# Replacements in a nanobody against a bacterial AIG2-like protein

The starting design was a 114-residue nanobody (VHH), set against a bacterial gamma-glutamylcyclotransferase AIG2-like domain-containing protein with all three CDR loops in contact. Every structure and binding outcome described here was computed, and none was measured.

Target sequence: MLYFAYGSNMDWEQMRQRCPSAKFVSIAKLKDYRFAIARTSHSRGCGSAGVLPQAGANVWGIVYEIDAKDFGPLDAAEDFVPGRGKNSYTRRECTVYADGDEGKTFLVSLYFPEVEENPPLPNAEYKRLIVGGARHWRLPQGYVVELERMKVAKDGKGRIRR

Starting design: QVQLVESGGGLVQVGGSLRLSCVVSGSISSLKTVGWYRQAPGKRREMVADINFDGSIDYAGSVKGRFTISRDNAKKTSYLQMNNVKPEDTGVYYCRLLGYGDYWGQGTQVTVSS

Residues are numbered sequentially along each chain, not by an antibody scheme. The target's Arg138, on a loop, formed salt bridges with binder Asp50 and Asp58 and a hydrogen bond with framework Tyr37, while binder Thr33 and Leu98 lay against it. Phe53 of CDR2 rested on target Ile27, Trp60, Asp99 and Pro140, and Lys32 of CDR1 paired with that same Asp99. CDR3 reached from the target's helical His136 and Trp137 to the strand carrying Phe24, Val25 and Ser26.

Each design was made from the best one so far, called the template.

## G101S

Under G101S, the predicted interface became weaker. Gly101 in CDR3 had made a backbone-to-backbone hydrogen bond with target Val25, and with serine the binder could not be placed reliably. Glycine allows close approaches and backbone angles that other residues resist, which this strand contact may have required.

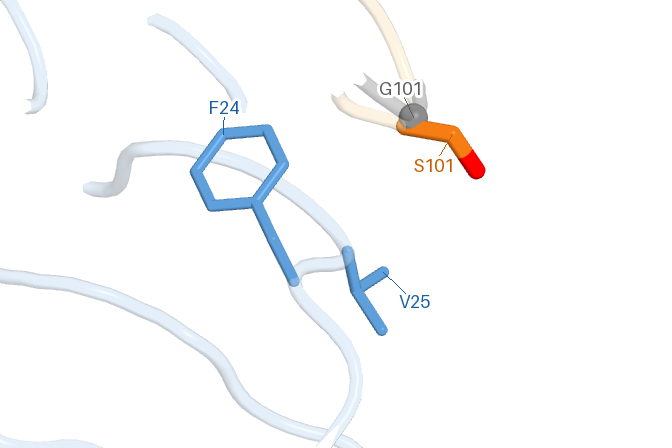
G101S near target Phe24 and Val25, with the old side chain in gray, the new one in orange and target residues in blue. Only one of the repeated predictions is pictured each time, with dashes for its possible hydrogen bonds; the description keeps to bonds found in a majority of the models.

## D50E

With D50E, the design ranked far below the template in predicted binding. Asp50 in CDR2 had formed a salt bridge with target Arg138, whereas the glutamate version had no dependable binding position. Glutamate keeps the charge but adds a methylene group, so the placement of the carboxylate probably mattered.

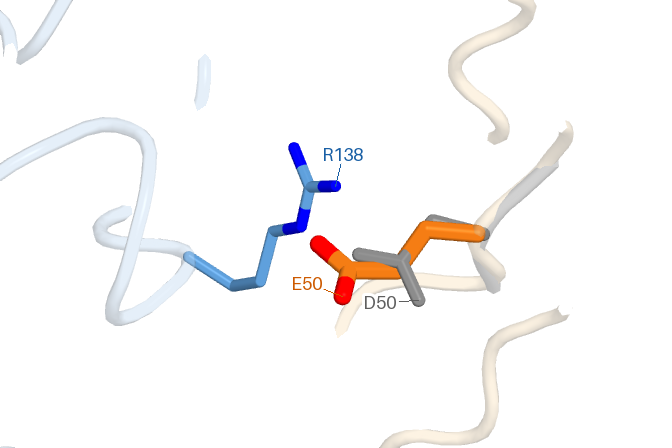
D50E laid onto the earlier design's pose, beside target Arg138.

## G99H

G99H was a predicted winner for binding and entered the template. Gly99 in CDR3 had only grazed target Phe24, Val25 and Ser26, and histidine made no lasting contact with the target. Elsewhere, binder Arg96 gained a hydrogen bond to target His136. The benefit may have been indirect, since replacing a glycine can restrict a loop's motion and reposition its neighbors.

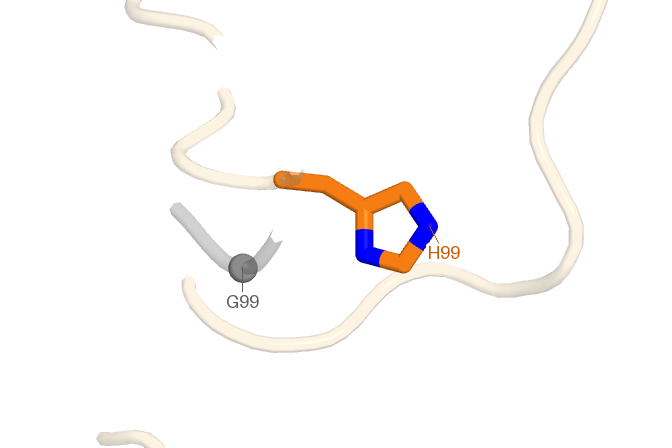
G99H, with no target residue close enough to be drawn.

## Y100D

Y100D seemed to diminish modelled affinity sharply. In the template, Tyr100 of CDR3 hydrogen-bonded to target Lys104. An aspartate might look like a natural partner for that lysine, but no convincing complex emerged. Its short, charged side chain probably could not supply the reach or the broad surface of the ring.

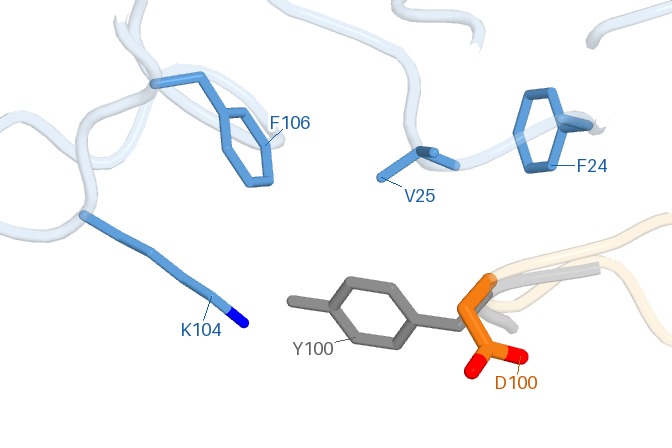
Y100D laid onto the earlier design's pose, with target Phe24, Val25, Lys104 and Phe106.

## D102E

Per the model, D102E probably boosted affinity, and it was carried forward. Asp102 in CDR3 had leaned on target Trp137, and the longer glutamate reached Phe24 as well. The extra methylene may have offered these rings more surface while leaving the charge near water. The gain came although binder Lys32 lost its salt bridge with target Asp99, and binder Arg96 its recently acquired bond to His136.

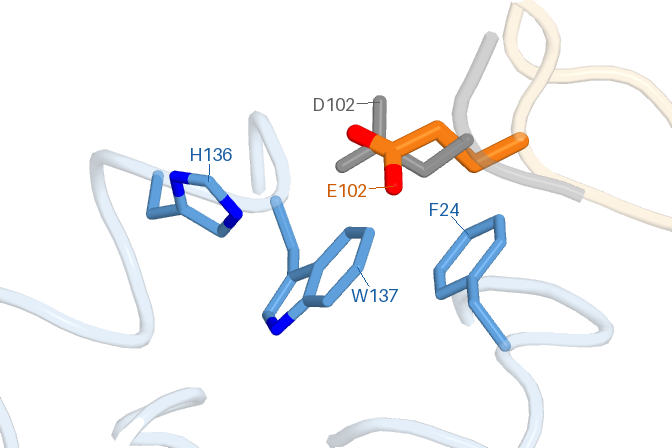
D102E beside target Phe24, His136 and Trp137.

## F53L

After F53L, predicted affinity was roughly maintained, and the template kept phenylalanine. The ring had covered target Ile27, Trp60, Asp99 and Pro140, of which leucine retained only Asp99. Meanwhile binder Leu98 gained contact with target Arg138, which may have offset the lost nonpolar packing.

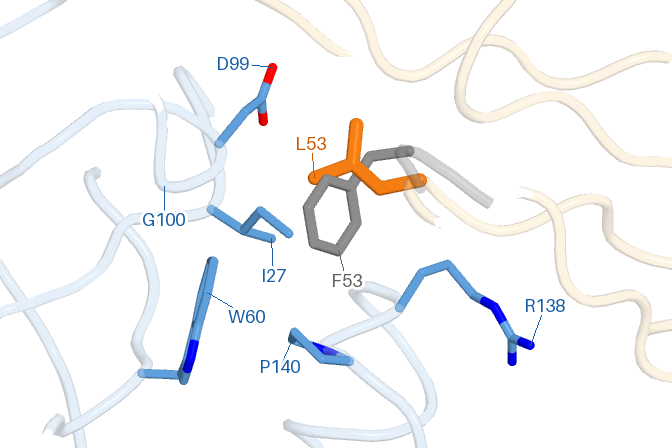
F53L among target Ile27, Trp60, Asp99, Arg138 and Pro140.

## L98Y + G101R

Under L98Y + G101R, the computed interface became much weaker. Binder Leu98 had nestled against target Phe24 and Trp137, and Gly101 had bonded to the backbone of target Val25. With both CDR3 residues enlarged, the binder found no reliable fit. Crowding was a plausible cause, and serine had already fared poorly at position 101, but the loss could not be assigned to either replacement alone.

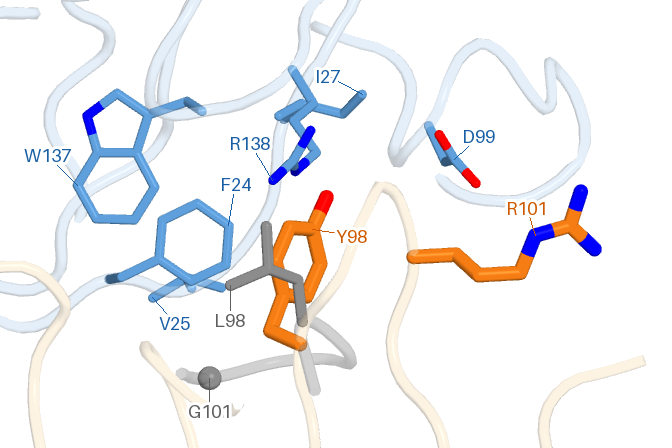
L98Y + G101R with target Phe24, Val25, Trp137 and Arg138.

## D58Q + Y100V

With D58Q + Y100V, predicted binding fell far below the template's. Neutral glutamine at binder position 58 traded the salt bridge with target Arg138 for a hydrogen bond to Gln141. Binder Tyr100 had by now lain against target Phe106 and bonded to Val25 backbone to backbone, while valine merely brushed Val25.

Binder Asn52 also lost a hydrogen bond to Arg138. New packing of binder Lys32 on target Asp99 and binder Leu98 on Arg138 did not compensate. Either replacement, or both, could have caused the drop.

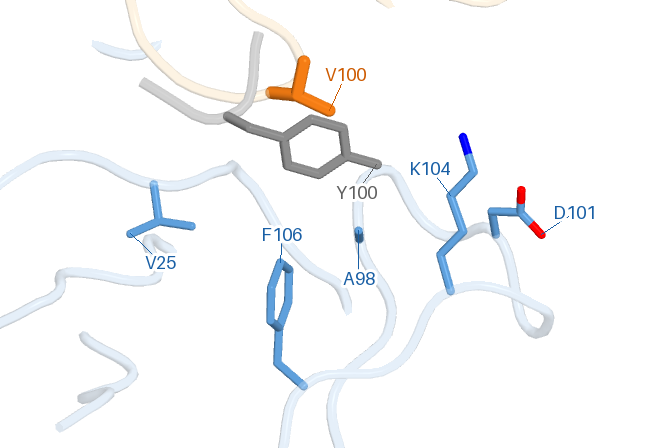
Y100V near target Val25, Ala98, Lys104 and Phe106.

## T33N + I57T

T33N + I57T came out as a winner in modelled binding, and both joined the template. Asn33 in CDR1 lay against target Arg138 as threonine had, and position 57 in CDR2 had no persistent target contact before or after. Nearby, binder Asn52 shifted its hydrogen bond onto the backbone of Arg138, and binder Leu98 gained packing on that arginine. The pair may have improved the fit around Arg138, though neither replacement was tried alone.

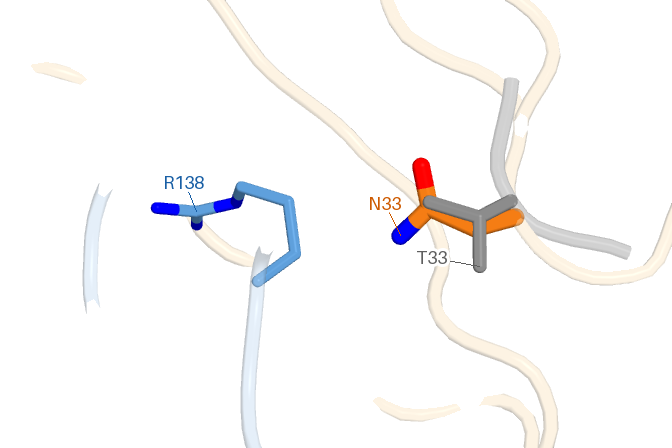
T33N beside target Arg138.

## K32G

K32G seemed to leave predicted affinity intact and was not adopted. Lys32 in CDR1 had sat near target Lys104, another positive charge, while glycine made only glancing contact with target Asp99. With its original salt bridge already gone, the binder's lysine probably contributed little on balance.

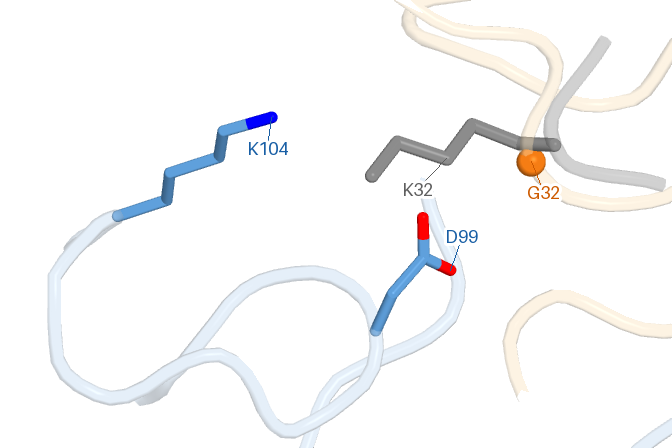
K32G near target Asp99 and Lys104.

## E102V

Per the model, E102V probably lowered affinity a great deal. Binder Glu102 had rested against target Trp137, and the valine design could not be positioned with confidence. An aromatic neighbor evidently did not make any nonpolar residue suitable. Valine is uncharged and branches next to the backbone, and either difference from aspartate and glutamate might have unsettled CDR3.

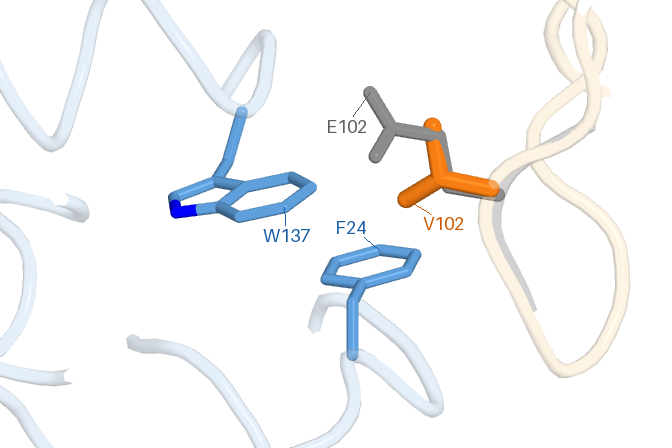
E102V laid onto the earlier design's pose, with target Phe24 and Trp137.

## F53H

After F53H, computed affinity worsened greatly. Histidine kept contact with target Ile27 and Asp99 and added a hydrogen bond to Asp99, but no longer met Trp60 or Pro140. Binder Asn33 and Asn52 also lost their contacts with target Arg138. The polar ring probably suited this largely nonpolar patch less well, and may have disturbed the neighboring grip on the arginine.

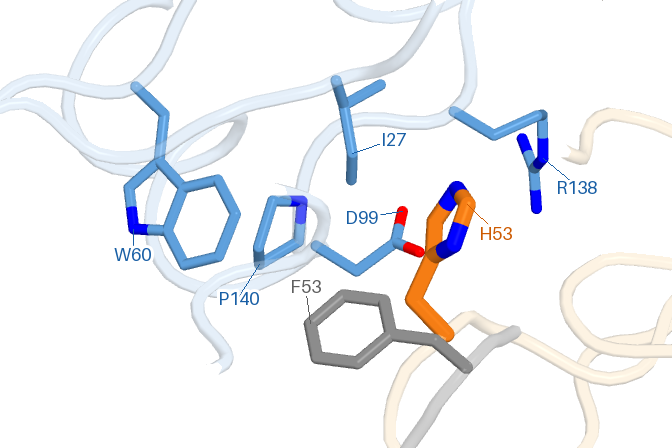
F53H among target Ile27, Trp60, Asp99, Arg138 and Pro140.

## F53L on the later template

Under F53L, the predicted interface this time became weaker. Leucine held none of phenylalanine's target contacts, and binder Asn52 lost its bond to the backbone of target Arg138, although binder Lys32 regained packing and a salt bridge with target Asp99.

The same replacement had been neutral before T33N + I57T. It had then brought binder Leu98 onto Arg138, a contact this template already had, so there was perhaps less to gain and more to lose. A tolerated replacement need not stay tolerated once its surroundings change.

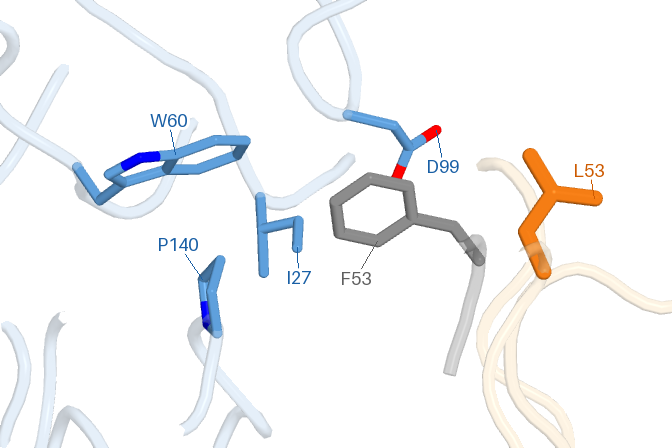
F53L with target Ile27, Trp60, Asp99 and Pro140.

## D58E

With D58E, the design ranked alongside the template in predicted binding, and aspartate stayed. Glutamate preserved the salt bridge from CDR2 to target Arg138. Binder position 58 apparently had room for a longer acid, unlike position 50, even though both faced the same arginine.

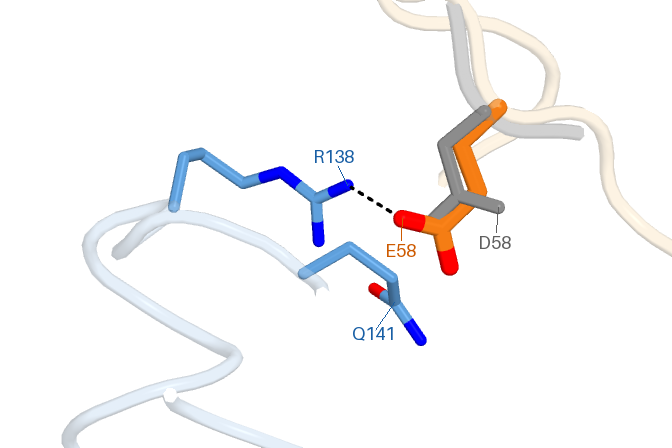
D58E near target Arg138 and Gln141.

## V34T + N52L

V34T + N52L was a heavy loser in modelled binding. Binder position 34 made no sustained target contact with either residue. At binder position 52, leucine lay against target Arg138 and Gln141 but could not reproduce asparagine's hydrogen bond to the Arg138 backbone, and binder Asn33 lost its packing there too. The missing bond was a plausible cause, although an effect of V34T on the nanobody's fold could not be excluded.

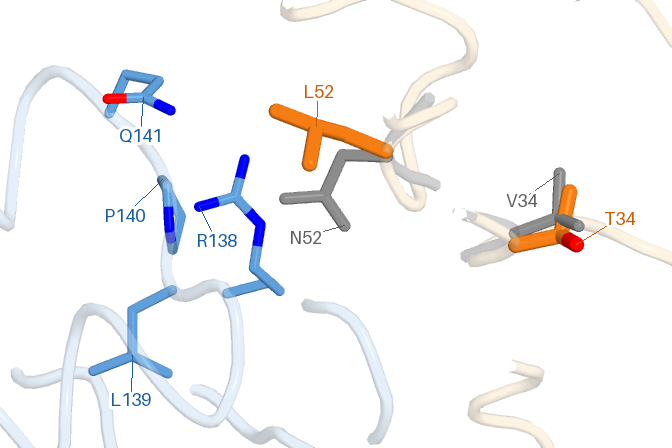
V34T + N52L with target Arg138, Leu139, Pro140 and Gln141.

## R96H

R96H seemed to diminish predicted affinity severely. Arg96 in CDR3 had hydrogen-bonded to the backbone of target His136, and histidine yielded no trustworthy bound arrangement. Arginine's long side chain can deliver a hydrogen bond to a distant carbonyl oxygen, which the shorter histidine probably could not reach.

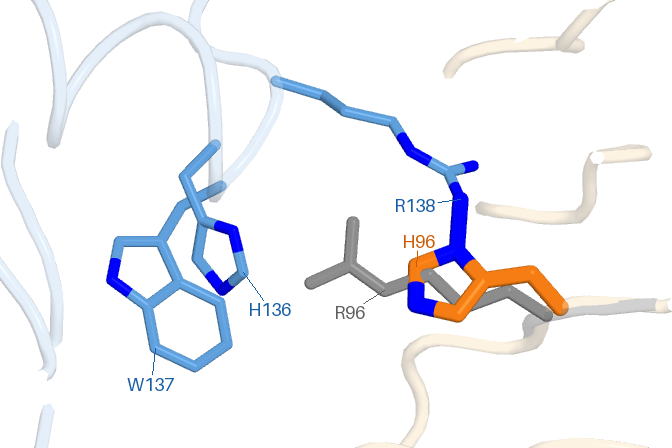
R96H beside target His136, Trp137 and Arg138.

## The final design

The best design carried T33N + I57T + G99H + D102E. Its predicted binding ranked far above that of the starting design, and its interface was modelled with confidence.

Final sequence: QVQLVESGGGLVQVGGSLRLSCVVSGSISSLKNVGWYRQAPGKRREMVADINFDGSTDYAGSVKGRFTISRDNAKKTSYLQMNNVKPEDTGVYYCRLLHYGEYWGQGTQVTVSS

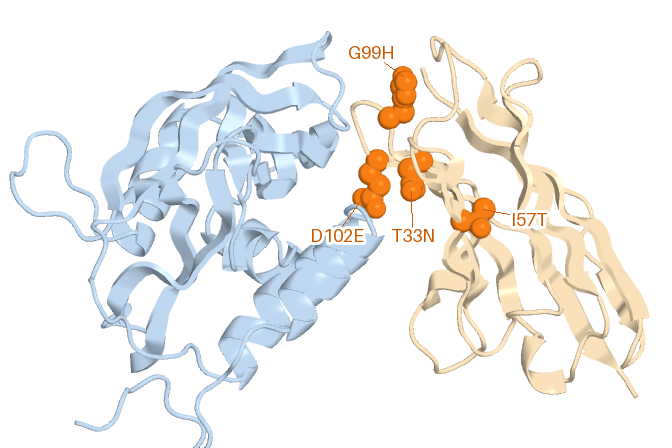
The whole final complex, with the target in pale blue, the binder in pale orange and side chains that differ from the start as orange spheres.

## What this target wants from a binder

The predictions favored a binder that surrounded target Arg138. That meant aspartate at binder position 50, either acid at 58, Asn52 bonding to the arginine's backbone, and Asn33 (introduced together with Thr57) and Leu98 lying against it. Next to this cluster, phenylalanine at binder position 53 was the most dependable cover for target Ile27, Trp60 and Pro140.

In CDR3, they favored the long Arg96 reaching the backbone of target His136, Leu98 against target Phe24 and Trp137, and Glu102 beside Trp137. An aromatic Tyr100 on target Phe106 and a small Gly101 accompanied backbone pairing with target Val25. Binder His99 helped without a lasting contact of its own, while Lys32 was dispensable.

The predictions argued against lengthening binder Asp50, putting histidine at 53 or 96, or placing aspartate at 100, serine at 101 or valine at 102. They also disfavored paired replacements that added bulk to CDR3 or removed polar bonds to target Arg138.